Engineer: The target is a RidA family protein from Alphaproteobacteria: MADNGVKILDPDGAFKPTGTWSLGTRAGDFVFVAGMRGLDPKTNLLVEGVEARITQAFLNMQLIAKSEGATLQDAVRLVVYVTDMDLYRGVTNQVQEKLWDGGPFPPRTILEVAGLNQEDFFEVEGTFYAPQ

The starting nanobody, numbered sequentially along its chain, is: QVQLVESGGGLVQAGGSLRLSCVVSGSDFDNYIAGWYRQAPGKQRELVAAILDEDNTGYVDSVKGRFTISKDNAKKTVYLQMNSLKPEDTADYFCNLDDLDELGSGVWGQGTQVTVSS

This is the structural model for those sequences.
């Protein structure tokens, strides 16, 4: 644990960051998860299929949250990055309907960006309430 | 059971056009997203274009303005109109359907080869 009360999260079964970032942090009752893309955690390749990749991005985020005792239902904030709002917002809404079992849904910002790594089309970050 | 049959690939000169078709059988077309993907030798399959409905389509930057995805619900067919073809568009092209009511239920066709000669 860092001296400033921030715990760096490095859960088993998650891929390792390859740069200057962490998968997530805990500060007090809150867990902050880095932007997640739809990489298959076993192969480190982007999952094929638009719905499948978006779903995997959320599941990758949940893997980090679950290491601290939270699930997607404990999200208090989402930020979603897409490369084409008209298409990907609709698909994101449908994926969230299923993963949150019809709701309730956390506060969300969704925005269109000029690009994501590897010419990807979707990335999500989240903050979770995970009291211990 | 859902089946996808692609057609329309072939050899074409740079600057030419092709229309790919993906005929879907064994499913109602309600609430799914369809897409065309391509795979060049030694690369991962990557998205080219996707469609939820006629007002909700998406394209990768390299094909915007040149390719148009569409679907005909009556014919249960997804199309990719490819204009102004370039040698770098050479790939196997695959049709994909994801059922938004059942996550992880995506299906793929067998692919159709597009070769663009300079």
């Amino acid at each position: 644990m860092a001296d400033n009360g921030v715990k760096i999260l490095d859960p088993d079964g998650a891929f390792k960051p390859t740069g200057t970032w962490s998968l997530g942090t805990r500060a007090g009752d809150f867990v902050f998860v880095a932007g997640m893309r739809g990489l298959d955690p076993k192969t480190n390749l982007l999952v094929e299929g638009v719905e499948a990749r978006i779903t995997q991005a959320f599941l990758n985020m949940q893997l980090i949250a679950k290491s601290e005792g939270a699930t997607l239902q404990d999200a208090v904030r989402l930020v979603v990055y897409v490369t084409d709002m008209d298409l990907y917002r609709g698909v994101t809404n449908q994926v969230q309907e299923k993963l949150w079992d019809g709701g309730p849904f956390p506060p969300r910002t969704i925005l269109e960006v000029a690009g994501l790594n590897q010419e990807d089309f979707f990335e999500v970050e989240g903050t979770f309430y995970a009291p211990q | 059971q859902v089946q996808l049959v692609e057609s329309g690939g072939g050899l074409v000169q740079a600057g030419g056009s092709l229309r790919l078709s993906c005929v879907v059988s064994g499913s109602d077309f309600d609430n799914y997203i369809a897409g065309w993907y391509r795979q060049a030798p030694g690369k991962q399959r990557e998205l080219v274009a996707a469609i939820l409905d006629e007002d909700n389509t998406g394209y990768v930057d390299s094909v915007k303005g040149r390719f148009t995805i569409s679907k005909d619900n009556a014919k249960k067919t997804v199309y990719l109109q490819m204009n102004s073809l370039k040698p770098e568009d050479t790939a196997d092209y695959f049709c994909n359907l994801d059922d938004l009511d059942e996550l992880g239920s995506g299906v793929w066709g067998q692919g159709t080869q597009v070769t663009v000669s300079s």

Where does it sit?

Analyst: Its framework meets the target loop around E48 and G49, CDR2 lies by target D84 to L87, and CDR3 rests on the helices bearing target E51 and K98. All structures and effects here come from prediction, with no binding measured.

Engineer: Binder I33 in CDR1 packs against target V50 and L87, A50 and I51 in CDR2 graze that patch, and D101 in CDR3 makes a backbone hydrogen bond to target K98. Say whether I33F/A50V/I51V/D101L raises binding.

Analyst: It doesn't; predicted binding drops sharply, leaving no reliable pose. Added bulk may crowd the patch, but the four swaps can't be separated.

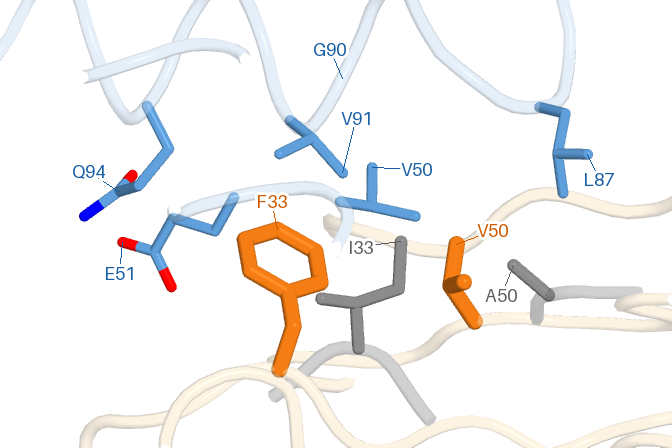
I33F and A50V near target V50 and L87, with old side chains gray, new ones orange and target residues blue. Throughout, dashed lines are the polar contacts of just the one model drawn; the text goes by what most predictions agree on, which may be fewer bonds.

Engineer: Binder N31 brushes target Q94, T57 and G58 brush target D84 and L87, and G104's backbone bonds to target E51. Does N31D/T57R/G58N/G104V gain or lose affinity?

Analyst: It loses heavily in the model, and its placement is uncertain. Replacing two glycines could strain the backbone.

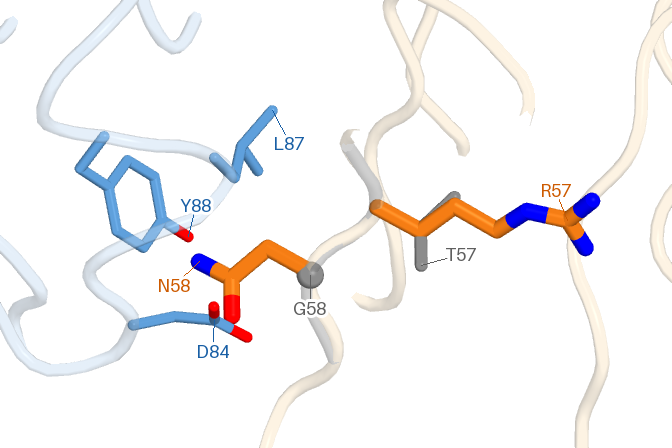
G58N and T57R, overlaid on the earlier pose, near target D84, L87 and Y88.

Engineer: Binder D98 bonds to the backbone of target V50 and E51, and L103 packs on target E51, V95, K98 and L99. I51 and S105 make only glancing contact. Is binding lost with I51L/D98T/L103F/S105R?

Analyst: Yes, predicted binding declines steeply, with no settled pose. Two well-connected CDR3 residues change together, and either could be responsible.

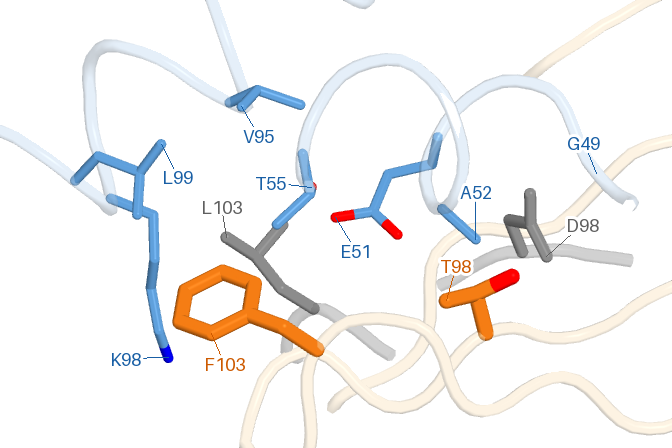
L103F and D98T near target E51, V95, K98 and L99.

Engineer: Binder L52, D55 and Y59 skim target L87, D86 and D84 respectively, while L100 packs on target E51 and Q94. Predict the consequence of L52E/D55L/Y59Q/L100R for engagement.

Analyst: Probably much weaker engagement, and no dependable pose. Turning two leucines into charged residues may cost hydrophobic packing.

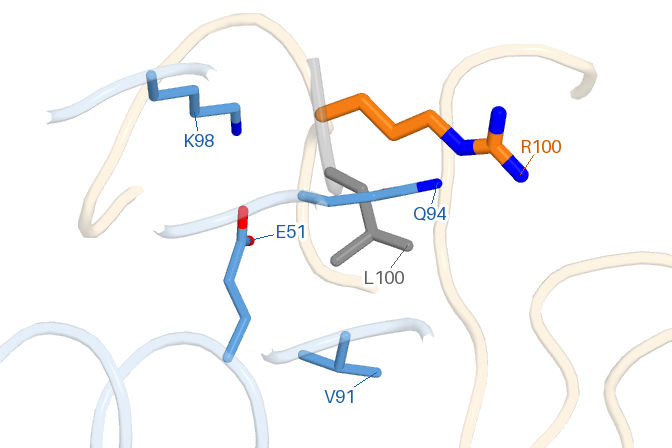
L100R near target E51, V91 and Q94.

Engineer: Should I prioritize D98Y/L100H, replacing two binder residues that lie against target E51?

Analyst: No, deprioritize it; predicted binding falls far, and the model can't place it securely. Tyrosine lacks the carboxylate that likely accepts hydrogen bonds from the target backbone, though histidine may also hurt.

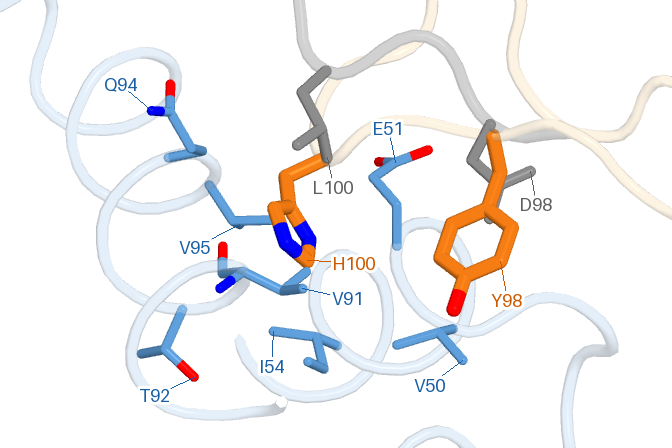
L100H and D98Y, overlaid on the earlier pose, near target V50, E51 and Q94.

Engineer: Binder D101 holds target K98 through its backbone. Say whether D101S alone raises binding.

Analyst: It doesn't; it greatly lowers computed binding, and the pose becomes uncertain. Serine could make the same backbone bond, so the contacts don't explain this.

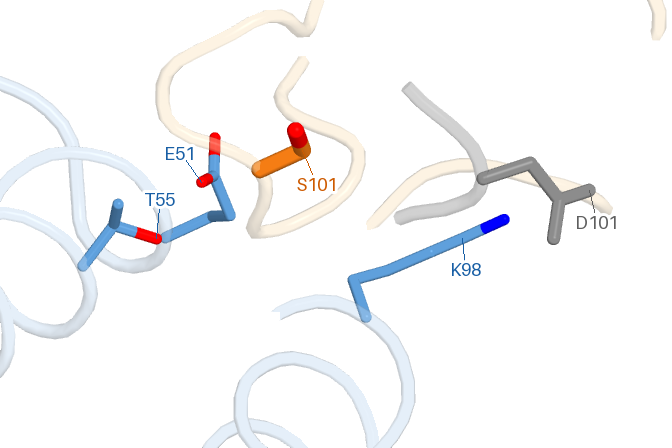
D101S, overlaid on the earlier pose, near target K98.

Engineer: Binder G58 lightly touches target D84 and L87. Explain whether G58Y gains or loses affinity.

Analyst: It loses a great deal of predicted affinity, with no trustworthy pose. There is probably too little room for a ring.

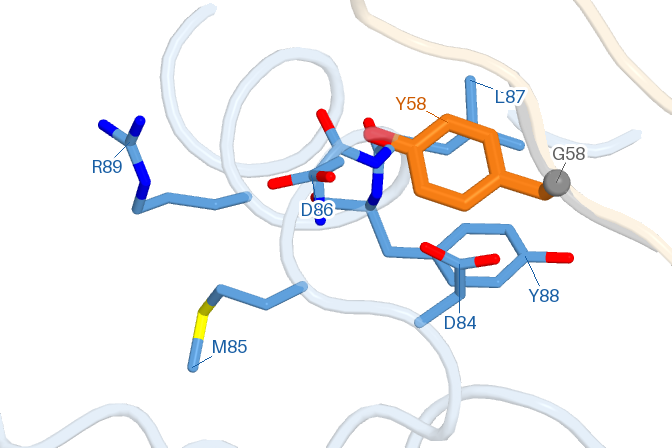
G58Y, overlaid on the earlier pose, near target D84, L87 and Y88.

Engineer: Binder D98 bonds to the backbone of target V50 and E51, and D101 to target K98. Is binding lost with D98E/D101S?

Analyst: No, the model shows a large gain, and this becomes the current lead. Binder E98 bonds to the backbone of target V50, E51 and A52 and packs along G49 to E51, while S101 keeps the bond to target K98. The longer carboxylate probably caps the helix's start better, despite the like charge of target E51. Since D101S alone fares badly, the gain appears to need E98, perhaps in partnership with S101.

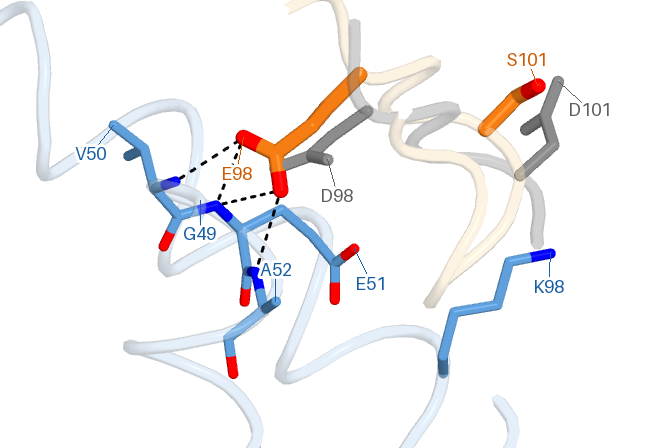
D98E and D101S near target V50, E51, A52 and K98.

Engineer: Binder G104 offers just its backbone bond to target E51. Predict the consequence of G104I.

Analyst: Probably weaker engagement than the current lead. Isoleucine packs on target T55, and CDR3 adds backbone bonds to target T55 and K98. However, position 104's bond is gone, as is packing on target E51, D86 and L87. Branching close to the backbone may shift the loop.

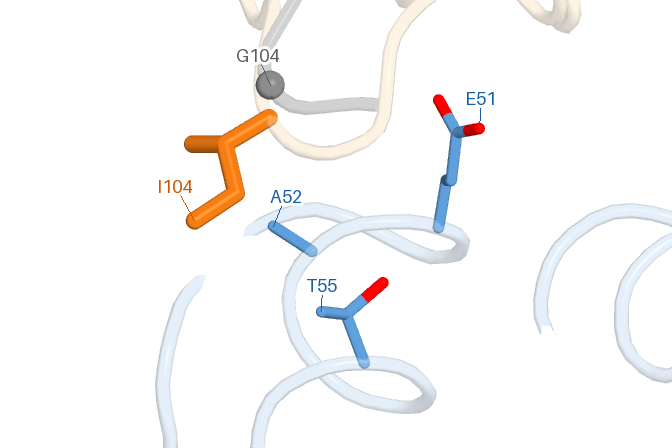
G104I near target E51, A52 and T55.

Engineer: Binder A50 only grazes target V50 and L87. Should I prioritize A50E?

Analyst: No; predicted binding falls steeply. Glutamate packs on target L87 and Y88 and hydrogen-bonds to Y88, but burying a charge in a hydrophobic patch likely costs more than that returns.

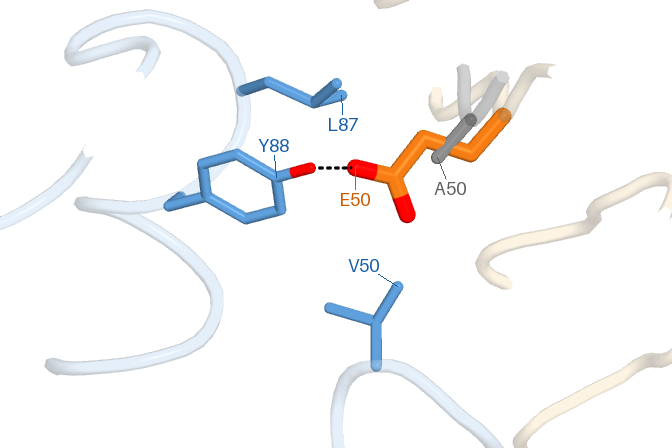
A50E near target V50, L87 and Y88.

Engineer: Back to binder G104 and its backbone bond to target E51. Say whether G104F raises binding.

Analyst: It does in the model, and it joins D98E/D101S in the current lead. Phenylalanine keeps the bond and packs on target A52, T55 and L59, while binder L103 also reaches T55. Unlike isoleucine, it has no branch at its first side-chain carbon, which may let it cover the helix without disturbing the loop.

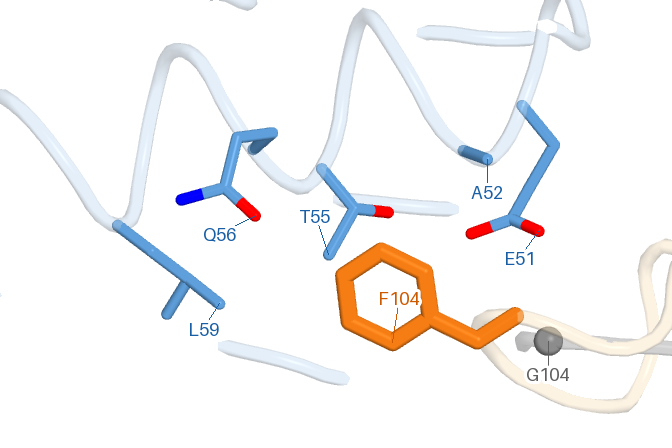
G104F near target A52, T55 and L59.

Engineer: Binder G58 skims target D84 and L87, and L103 nestles among target T55, V95, K98 and L99. Does G58T/L103H gain or lose affinity against the current lead?

Analyst: It is predicted to lose badly, with no stable placement. Histidine may be too polar for that hollow, or threonine too large at 58.

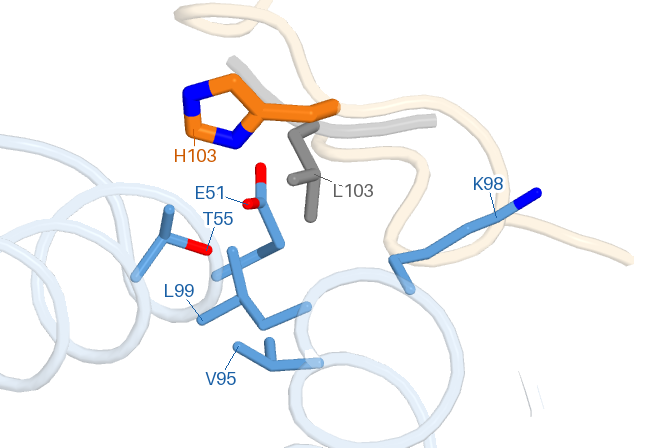
L103H, overlaid on the earlier pose, near target T55, V95, K98 and L99.

Engineer: Binder Y59 just brushes target D84. Is binding lost with Y59N?

Analyst: No, predicted binding is roughly preserved, and the current lead stays. Asparagine makes no lasting contact, suggesting this side chain contributes little.

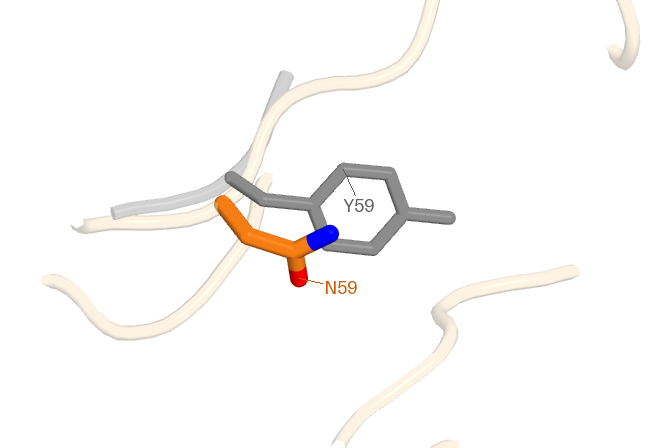
Y59N, with no target residue close enough to draw.

Engineer: Binder L100 packs on target E51 and Q94. Predict the consequence of L100F.

Analyst: Probably weaker engagement. The ring keeps target Q94 but loses E51, so leucine's shape seems to fit between the helices better.

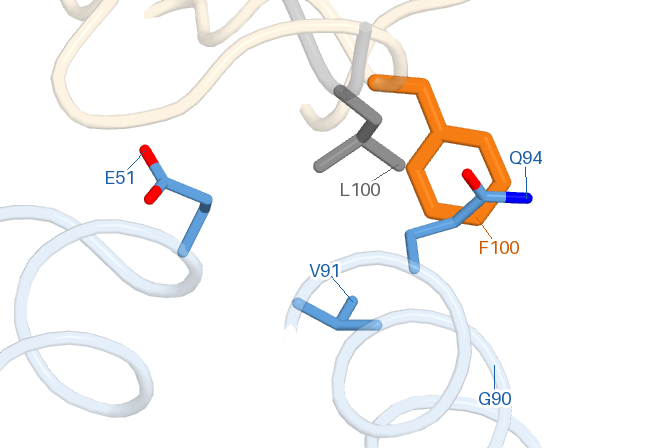
L100F near target E51, V91 and Q94.

Engineer: Binder L52 now rests on target L87, and L103 on target T55, V95, K98 and L99. Should I prioritize L52F/L103T?

Analyst: No, expected binding plunges and no clear pose emerges. Threonine may underfill the hollow, though the ring at 52 could also interfere.

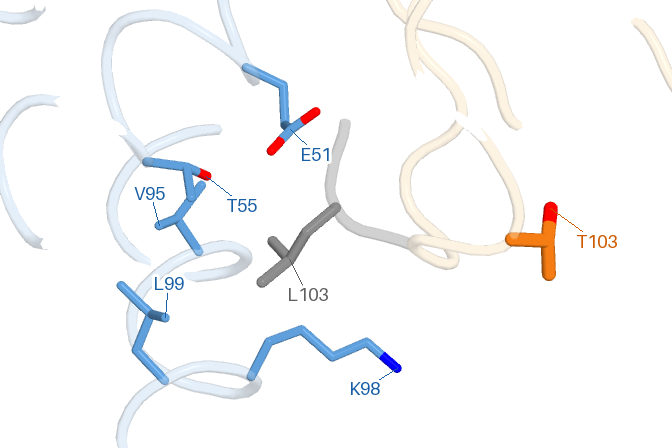
L103T, overlaid on the earlier pose, near target T55, V95, K98 and L99.

Engineer: Binder I33 packs on target V50. A50 grazes target V50 and L87, N56 target D86 and L87, and S105 target E51. Say whether I33Y/A50P/N56G/S105R raises binding.

Analyst: It doesn't; modelled binding is far lower and the pose unresolved. Proline could disrupt the binder's strand, or tyrosine crowd the patch.

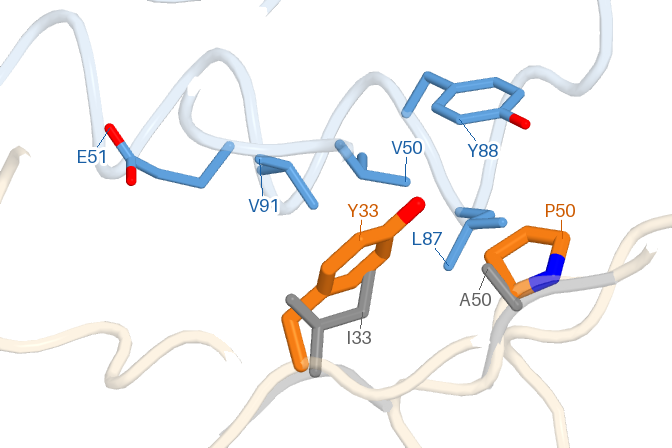
I33Y and A50P, overlaid on the earlier pose, near target V50 and L87.

Engineer: Binder I33 packs on target V50, G58 skims target D84 and L87, and D53 and G106 make no regular contact. Does I33L/D53S/G58A/G106Q gain or lose affinity?

Analyst: It gains predicted affinity and becomes the current lead. Binder L33 covers target V50 and L87, A58 packs on target D84, L87 and Y88, and Q106 bonds to target E48's backbone, while S53 stays clear. Binder A50 and N56 also close on target L87, with N56 bonding to its backbone. Modest changes seem to tighten the fit, though no single swap can be credited.

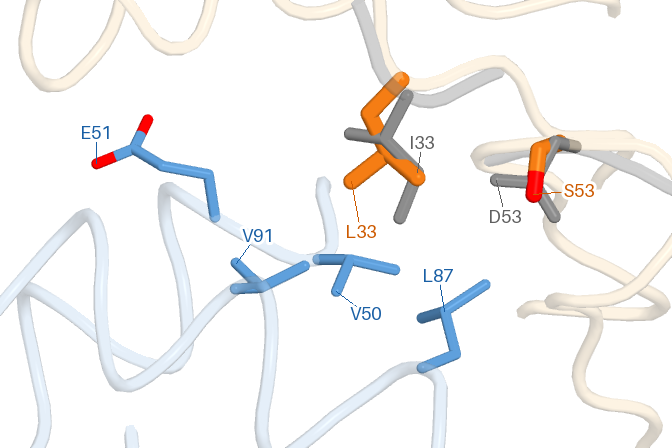
I33L and D53S near target V50 and L87.

Engineer: Which design is best overall?

Analyst: That one, carrying I33L/D53S/G58A/D98E/D101S/F104 from G104F, plus G106Q. It is predicted to bind far better than the start, with a confidently modelled interface: QVQLVESGGGLVQAGGSLRLSCVVSGSDFDNYLAGWYRQAPGKQRELVAAILSEDNTAYVDSVKGRFTISKDNAKKTVYLQMNSLKPEDTADYFCNLEDLSELFSQVWGQGTQVTVSS

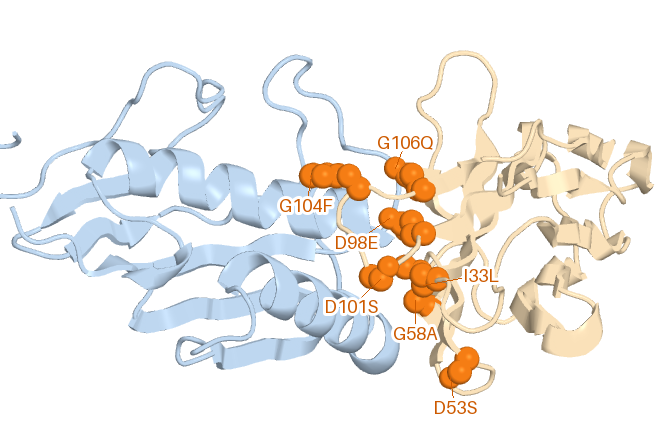
The final complex, target pale blue and binder pale orange, with side chains that differ from the start as orange spheres.

Engineer: What does this target want from a binder?

Analyst: In CDR3, the predictions favor glutamate at 98, paired with S101, against the backbone of target V50 to A52. They also favor leucines at 100 and 103 against the helices, and phenylalanine at 104 over target T55 and L59. Around target V50 and L87, they favor aliphatic residues: leucine at binder 33 and 52, and alanine at 50 and 58.

Binder Y37, Q44 and Q106 bond to the target backbone, R45 forms a salt bridge with target E48, and L47 and W108 add packing, though those framework residues are never varied. The predictions argue against glutamate at binder 50, rings at 58 or 100, isoleucine at 104, and D101S on its own. Every variant replacing L103 also fares badly, though always alongside other swaps.